# Shaping a nanobody against Lsr2

Our target is the Lsr2 protein from Micromonosporaceae.

Target sequence: MTARKPHRAVMAELLLLAAPTAIRVHSDGSSMAFTFATVAELRAWLDAAGLNAPDLLAAERERTDHEGRPVRSMNAYPTWHGWEIYADAVEPVDVSPLDSSTVTALTGLAVA

Starting nanobody, numbered sequentially along the chain: EVQLVESGGGLVQPGGSLRLSCAASGRAFGILLNAWYRQAPGKGRELVAGITRLGRAHYADSVKGRFTISRDNAKNTLYLQMNSLRPEDTAVYYCVAAEFFPFPFEEFDDDDVDYWGQGTLVTVSS

Structure prediction before any mutation:
């Protein structure tokens, strides 16, 4: 039987690879959430952890927060060390002209 | 454009069973069928059951032990098996889909839904 890493070991590895602003563990022991200050930091963690496979369920979008302010957000849902991970980042949108905007559809399911 | 189509509703006697199905059609990439809601006459919508990316199910207390949610990702189809039905289960049942899920999944609510189905009526009556 393959054992899932204890959540403390997973948190320690996360902190070696990244600087999340929050880490939460679900009370039923099934999943963890990692919050990052920026989309770039979330992506850097995915890269460092080897979690950016083509079938990663993830999306990045620009949206409006609850106060009407534009934000850029990303969510990703990898399996890491046997854990279901909810990774997110929400950052303010710089109103400067941006030549590159990326909309990545969630691709973890073959729905065609 | 994404369309969610529910089926399997109908009239059933108390104690009976129904199986609801929901299929996504159209452009469904990056969208995950993840929950069933219901709305009884004169009431607000309530979450009945949700299912996480890894297939772990969560249920409203009123349906635990009687309802089972499942998903067939290959067919992009969500199911709700409803057993031991009661008159208070009478409602229009909606499947839903979202791109983004809150943590914990139990906090998923109306504001998180990106796509609603049209609904299928379940009537539980003698």

Every structure and every effect on binding here comes from computation, not measurement.

## CDR3 and the target's strands

We begin with F101E+P104L, and the design ranks far better. Both edits sit in the binder's CDR3 loop. Phe101 rests on target Tyr77 and hydrogen-bonds to it through the backbone. Glutamate keeps that bond and adds one to target Tyr86, whose hydroxyl is a natural partner for a carboxylate. Leu104 only grazes target Arg24 and His26, where proline lay against the histidine.

The pose also shifts: binder Arg53 gains a salt bridge to target Glu84, and binder Glu106 no longer sits near the like charge of target Asp28. We cannot divide the credit between the edits, and both go into our template, the best design so far.

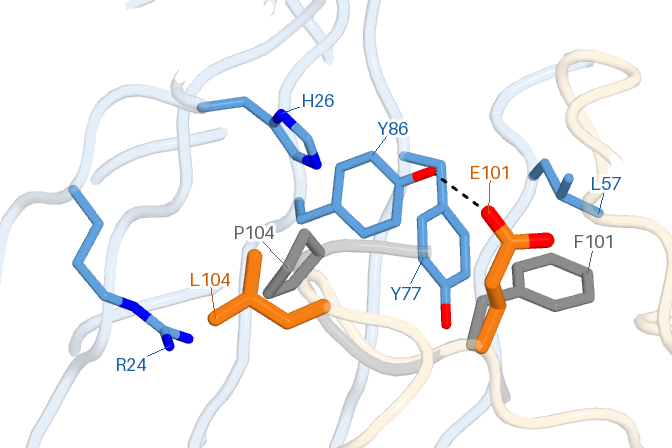
F101E+P104L near target His26, Tyr77 and Tyr86, with old side chains in gray, new ones in orange and target residues in blue. The close-ups each come from a single predicted structure, whose polar contacts are dashed; the discussion ignores those that don't recur across predictions.

Next door we try F100Y, and predicted binding is far weaker. Binder Phe100 leans on target Asn75. Tyrosine adds only a hydroxyl, yet the nanobody can no longer be placed reliably. Perhaps there is no room for it, but we have no contacts to check.

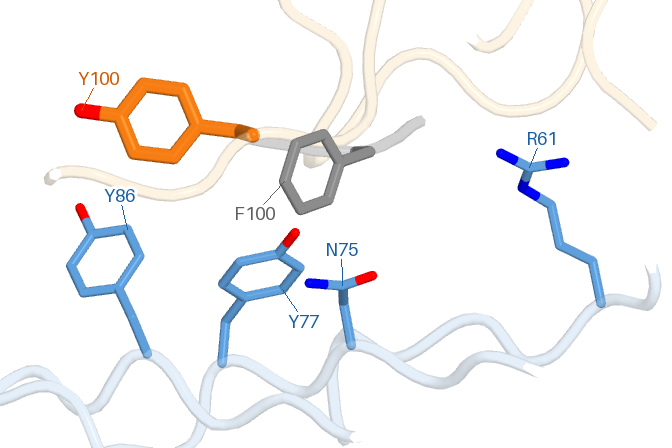
F100Y beside target Arg61, Asn75 and Tyr77.

F100P+E101F also ranks far worse. The binding arrangement becomes uncertain, so we can only reason from the template: proline constrains the backbone facing target Asn75, and a phenylalanine side chain cannot replace glutamate's hydrogen bond to target Tyr86.

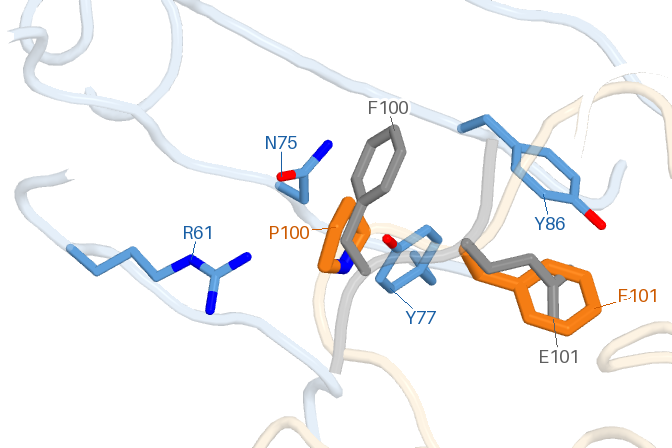
F100P+E101F with target Asn75, Tyr77 and Tyr86.

With E101L+D114N, predicted affinity decreases. Leucine keeps the backbone bond to target Tyr77 and lies against that residue, but gives up target Tyr86. Further along CDR3, neutral Asn114 merely brushes target Arg61, where aspartate makes a salt bridge. Either polar loss could be responsible.

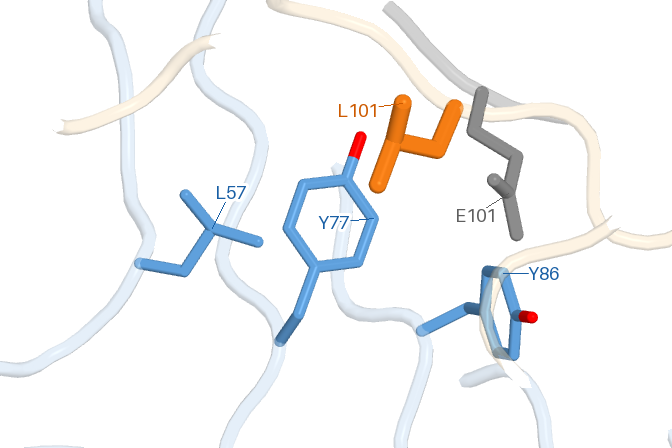
E101L among target Leu57, Tyr77 and Tyr86.

The next round, R53K+F100E+E107Y, is predicted to be very damaging. Binder Glu100 looks attractive, forming salt bridges to target Arg61 and Arg63. But in CDR2, Lys53 loses arginine's bridge to target Glu84, and in CDR3, Tyr107 loses glutamate's bridge to target Arg24. Binder Arg56 also lets go of target His26 and Asp28. The new charge pairs apparently cannot make up for the old ones.

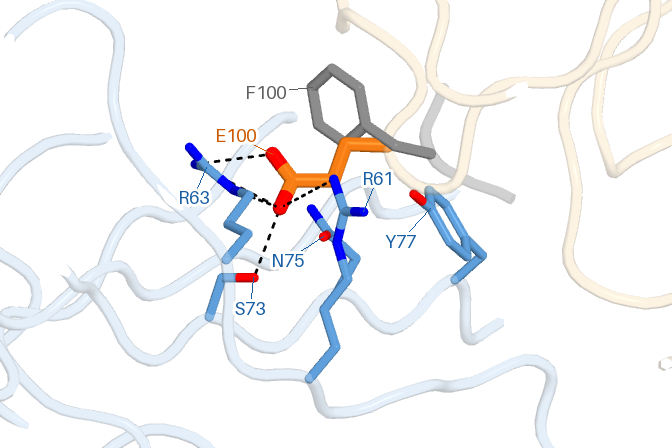
F100E with target Arg61, Arg63, Ser73 and Asn75.

## The middle of CDR3

Now F103R, which ranks far below the template. Binder Phe103 nestles against target Arg24, Val25, His26, Ser31, Met32, Ala33 and Tyr86. Arginine yields no trustworthy pose. A flexible, charged chain is probably a poor substitute for a flat ring on this partly nonpolar patch.

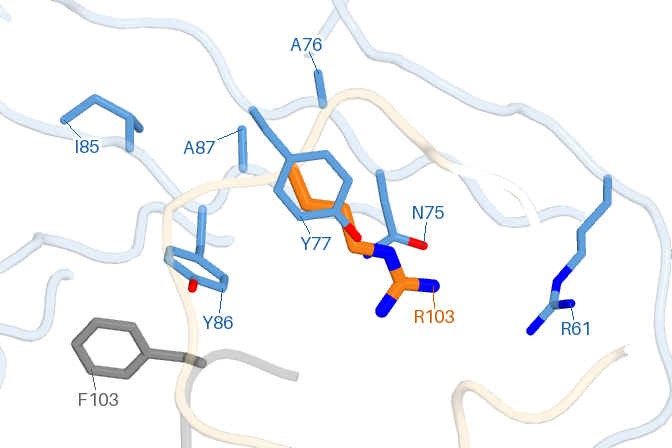
F103R overlaid on the earlier pose, with target Asn75, Tyr77 and Tyr86.

Predicted affinity falls steeply with P102W as well. Binder Pro102 makes only glancing contact with target Tyr86, yet tryptophan leaves the docking unresolved. Proline may be shaping the loop, or the large indole may simply not fit.

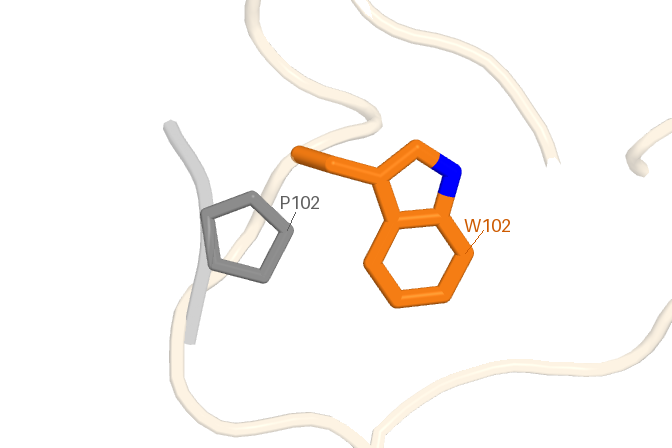
P102W, with no target residue near enough to draw.

We return to position 100 with F100I, and predicted binding is stronger. Isoleucine sits against target Asn75 just as phenylalanine does, while binder Arg56 loses its packing with target His26 and its salt bridge to Asp28. The contacts therefore do not explain the gain, though a compact, branched hydrophobe may fit this spot better. Ile100 joins the template.

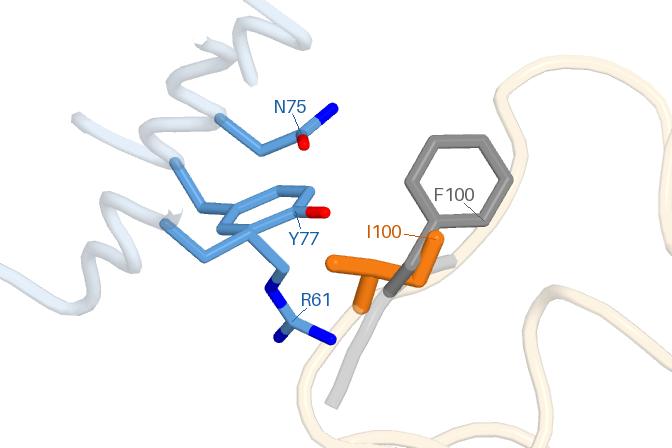
F100I beside target Arg61, Asn75 and Tyr77.

Against that new template, L104N+D114Y ranks worse. Asn104 turns a faint contact with target His26 into a hydrogen bond, but Tyr114 abandons the salt bridge to target Arg61. The pose moves, and binder Arg56 replaces Arg53 as the partner of target Glu84. Losing Asp114 again coincides with a decline, although again another edit comes with it.

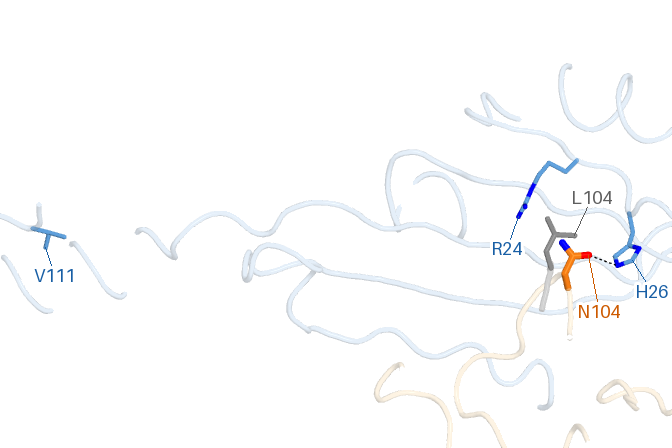
L104N near target Arg24 and His26.

R53Y+F103M makes predicted binding much weaker, and no dependable complex emerges. Tyrosine removes the charge that pairs with target Glu84, and methionine removes the ring covering the patch around target Met32. Either change might be enough.

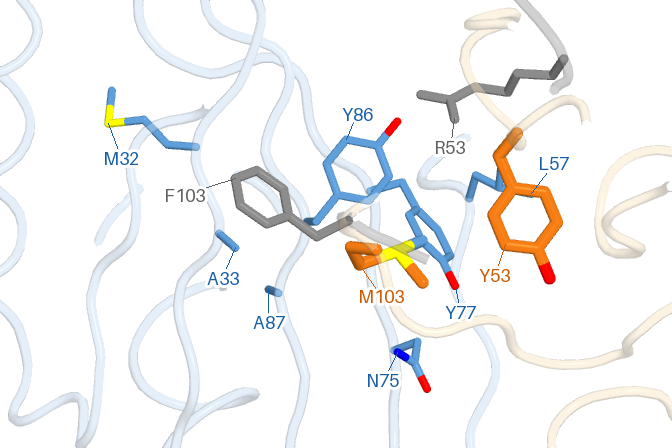
R53Y+F103M with target Met32, Ala33, Leu57 and Tyr77.

## CDR1 and CDR2 around target Leu57

Next comes A28T+N34M+A57T, which is predicted to be advantageous. Binder positions 28 and 34 are in CDR1 and 57 is in CDR2, and none holds a lasting contact with the target before or after. What changes lies nearby: binder Phe29 settles onto target Leu57 and binder Arg56 regains target Asp28, while binder Glu101 loses packing against target Tyr77. The benefit is presumably indirect, through loop positioning. All three edits enter the template.

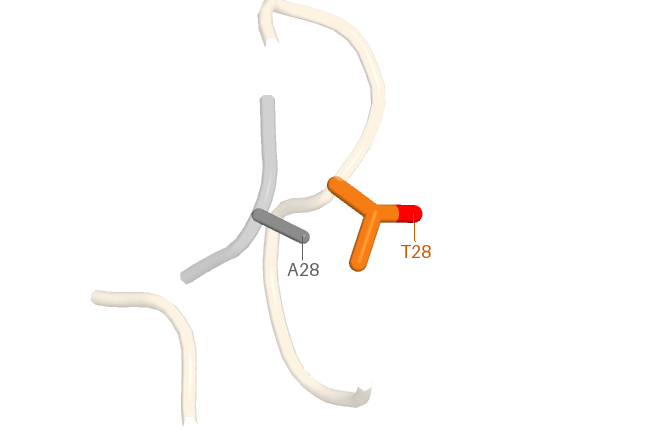
A28T, with no target residue within drawing range.

With G30S, the design ranks worse. Neither glycine nor serine holds onto the target, but their CDR1 neighbors rearrange. Binder Phe29 yields target Leu57 to binder Ile31, and binder Leu32 leaves target Tyr77. Glycine may permit a backbone shape that a side chain disfavors.

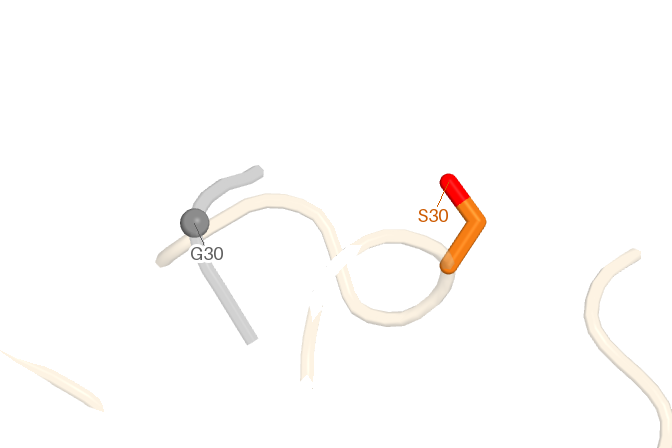
G30S, with the old binder overlaid on the new pose.

R53G sharply decreases predicted affinity. Binder Arg53 does two jobs, lying against target Leu57 and pairing with target Glu84, and glycine does neither. Neighboring binder residues Leu54 and Arg56 lose contacts too. Because this edit comes alone, it is our clearest evidence that the arginine matters.

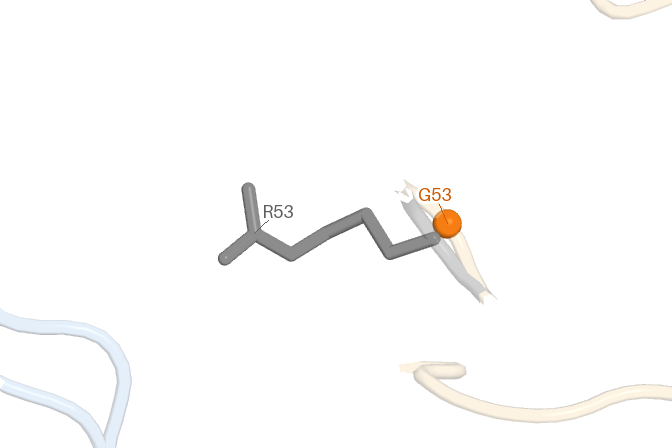
R53G, with the old binder superimposed on the new pose.

Predicted binding is weaker for I31L+D110E. Binder Leu31 reaches target Leu57, which isoleucine does not, but binder Phe29 loses its place there. Position 110 in CDR3 has no stable target contact with either acid. Trading an aromatic contact for an aliphatic one may be the cost, though this round cannot separate the edits.

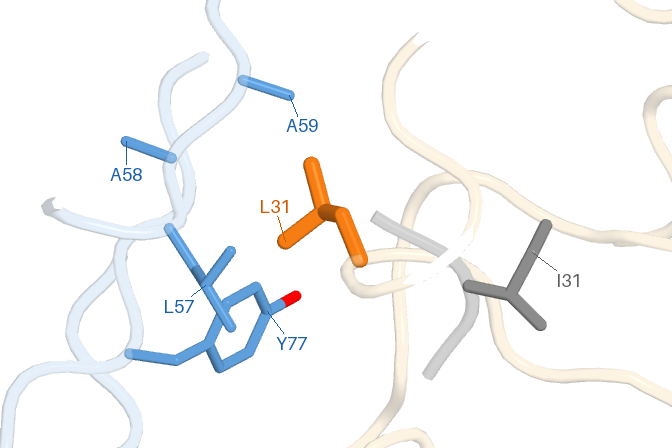
I31L near target Leu57, Ala59 and Tyr77.

F29L+R53D+R56Y ranks far worse, with no reliable placement of the nanobody. Consider what the template gives up. Position 29 loses its ring at target Leu57, and position 53 turns negative where it faces target Glu84. Tyrosine is also unlikely to reproduce binder Arg56, which bridges to target Asp28 and hydrogen-bonds to His26, Ser30, Ser31 and Tyr86.

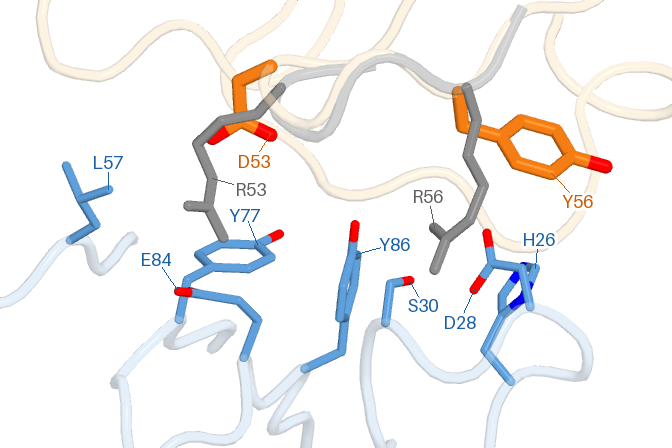
R53D+R56Y overlaid on the earlier pose, with target His26, Asp28 and Glu84.

G30A is predicted to be damaging. Alanine, like glycine, makes no lasting target contact, and we see the serine pattern again: binder Phe29 and Leu32 come off target Leu57 and Tyr77. That a methyl group is enough supports the idea that this loop needs glycine's backbone freedom.

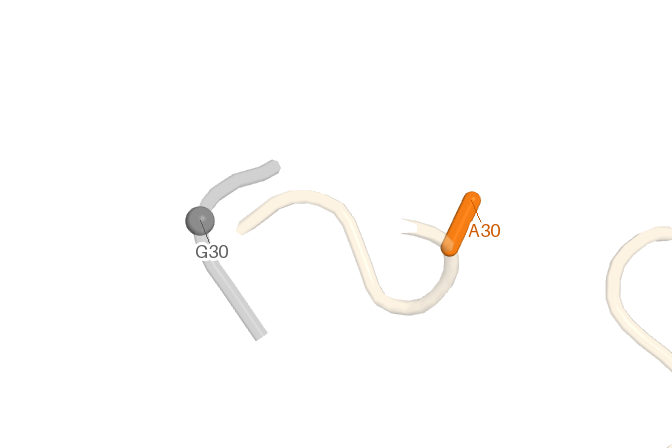
G30A, with the old binder laid over the new pose.

## CDR3 around target His26 and Tyr86

With F103H, predicted affinity drops a long way. Histidine touches the same target residues as phenylalanine and even adds a hydrogen bond to target Ser31. So the contacts alone would mislead us. The likely explanation is that a smaller, more polar ring costs more to remove from water and gives less hydrophobic burial.

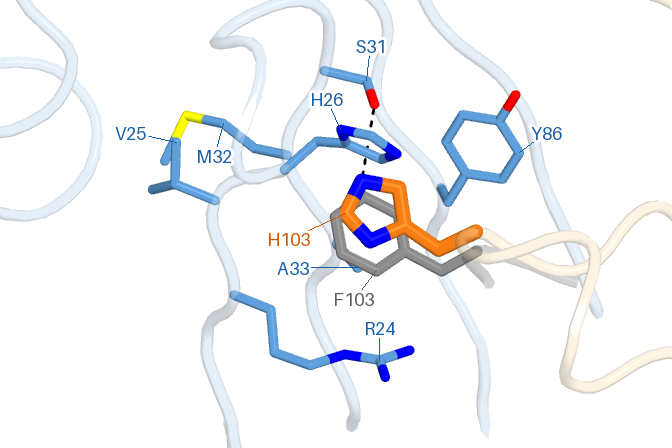
F103H among target Arg24, His26, Ser31, Met32 and Tyr86.

E101Q+L104D ranks far worse than the template. Gln101 still lies against target Tyr86 but lacks glutamate's hydrogen bond to it. Asp104 only skims target His26, bringing a charge with no salt bridge to compensate. The CDR1 contacts with target Leu57 and Tyr77 also disappear, and either edit could be the cause.

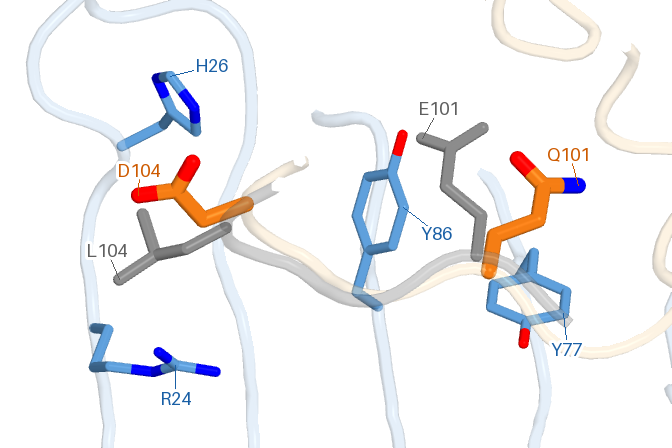
E101Q+L104D with target Arg24, His26, Tyr77 and Tyr86.

## The whole interface

The best design overall carries A28T+N34M+A57T+F100I+F101E+P104L. It ranks far better than the start, and its interface is predicted with confidence.

Final sequence: EVQLVESGGGLVQPGGSLRLSCAASGRTFGILLMAWYRQAPGKGRELVAGITRLGRTHYADSVKGRFTISRDNAKNTLYLQMNSLRPEDTAVYYCVAAEIEPFLFEEFDDDDVDYWGQGTLVTVSS

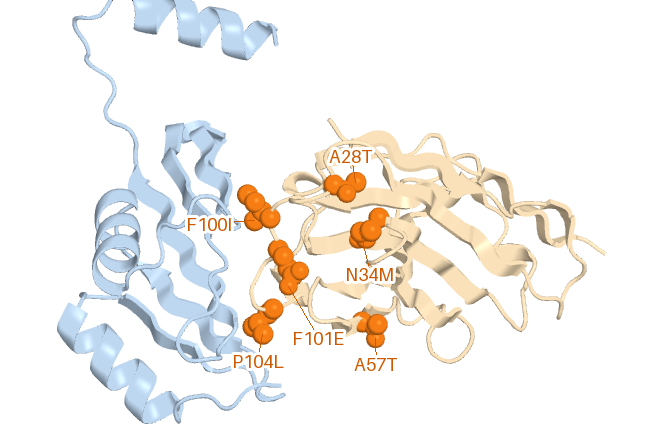
The final complex, with the target in pale blue, the binder in pale orange and side chains that differ from the start as orange spheres.

So what does this target want from a binder? In CDR3, the predictions favor a nonpolar aromatic ring at 103, isoleucine at 100 against target Arg61 and Asn75, and proline at 102. They also favor glutamate at 101, bonded to target Tyr86, together with leucine at 104, although neither is tested alone. Acidic side chains complete this loop's interface: binder Glu99 and Asp114 pair with target Arg61, and binder Glu107 with target Arg24.

In CDR2, the predictions favor arginine at 53 for target Glu84 and, on less direct evidence, at 56 for the polar cluster around target Asp28. In CDR1 they favor glycine at 30, which appears to keep binder Phe29 and Leu32 on target Leu57 and Tyr77.

They disfavor polar or charged replacements at 103, tyrosine at 100, tryptophan at 102, even a small side chain at 30, and edits that strip the charge from 53 or 114. And an extra hydrogen bond or salt bridge does not ensure stronger predicted binding: we always have to ask what the binder gives up to make it.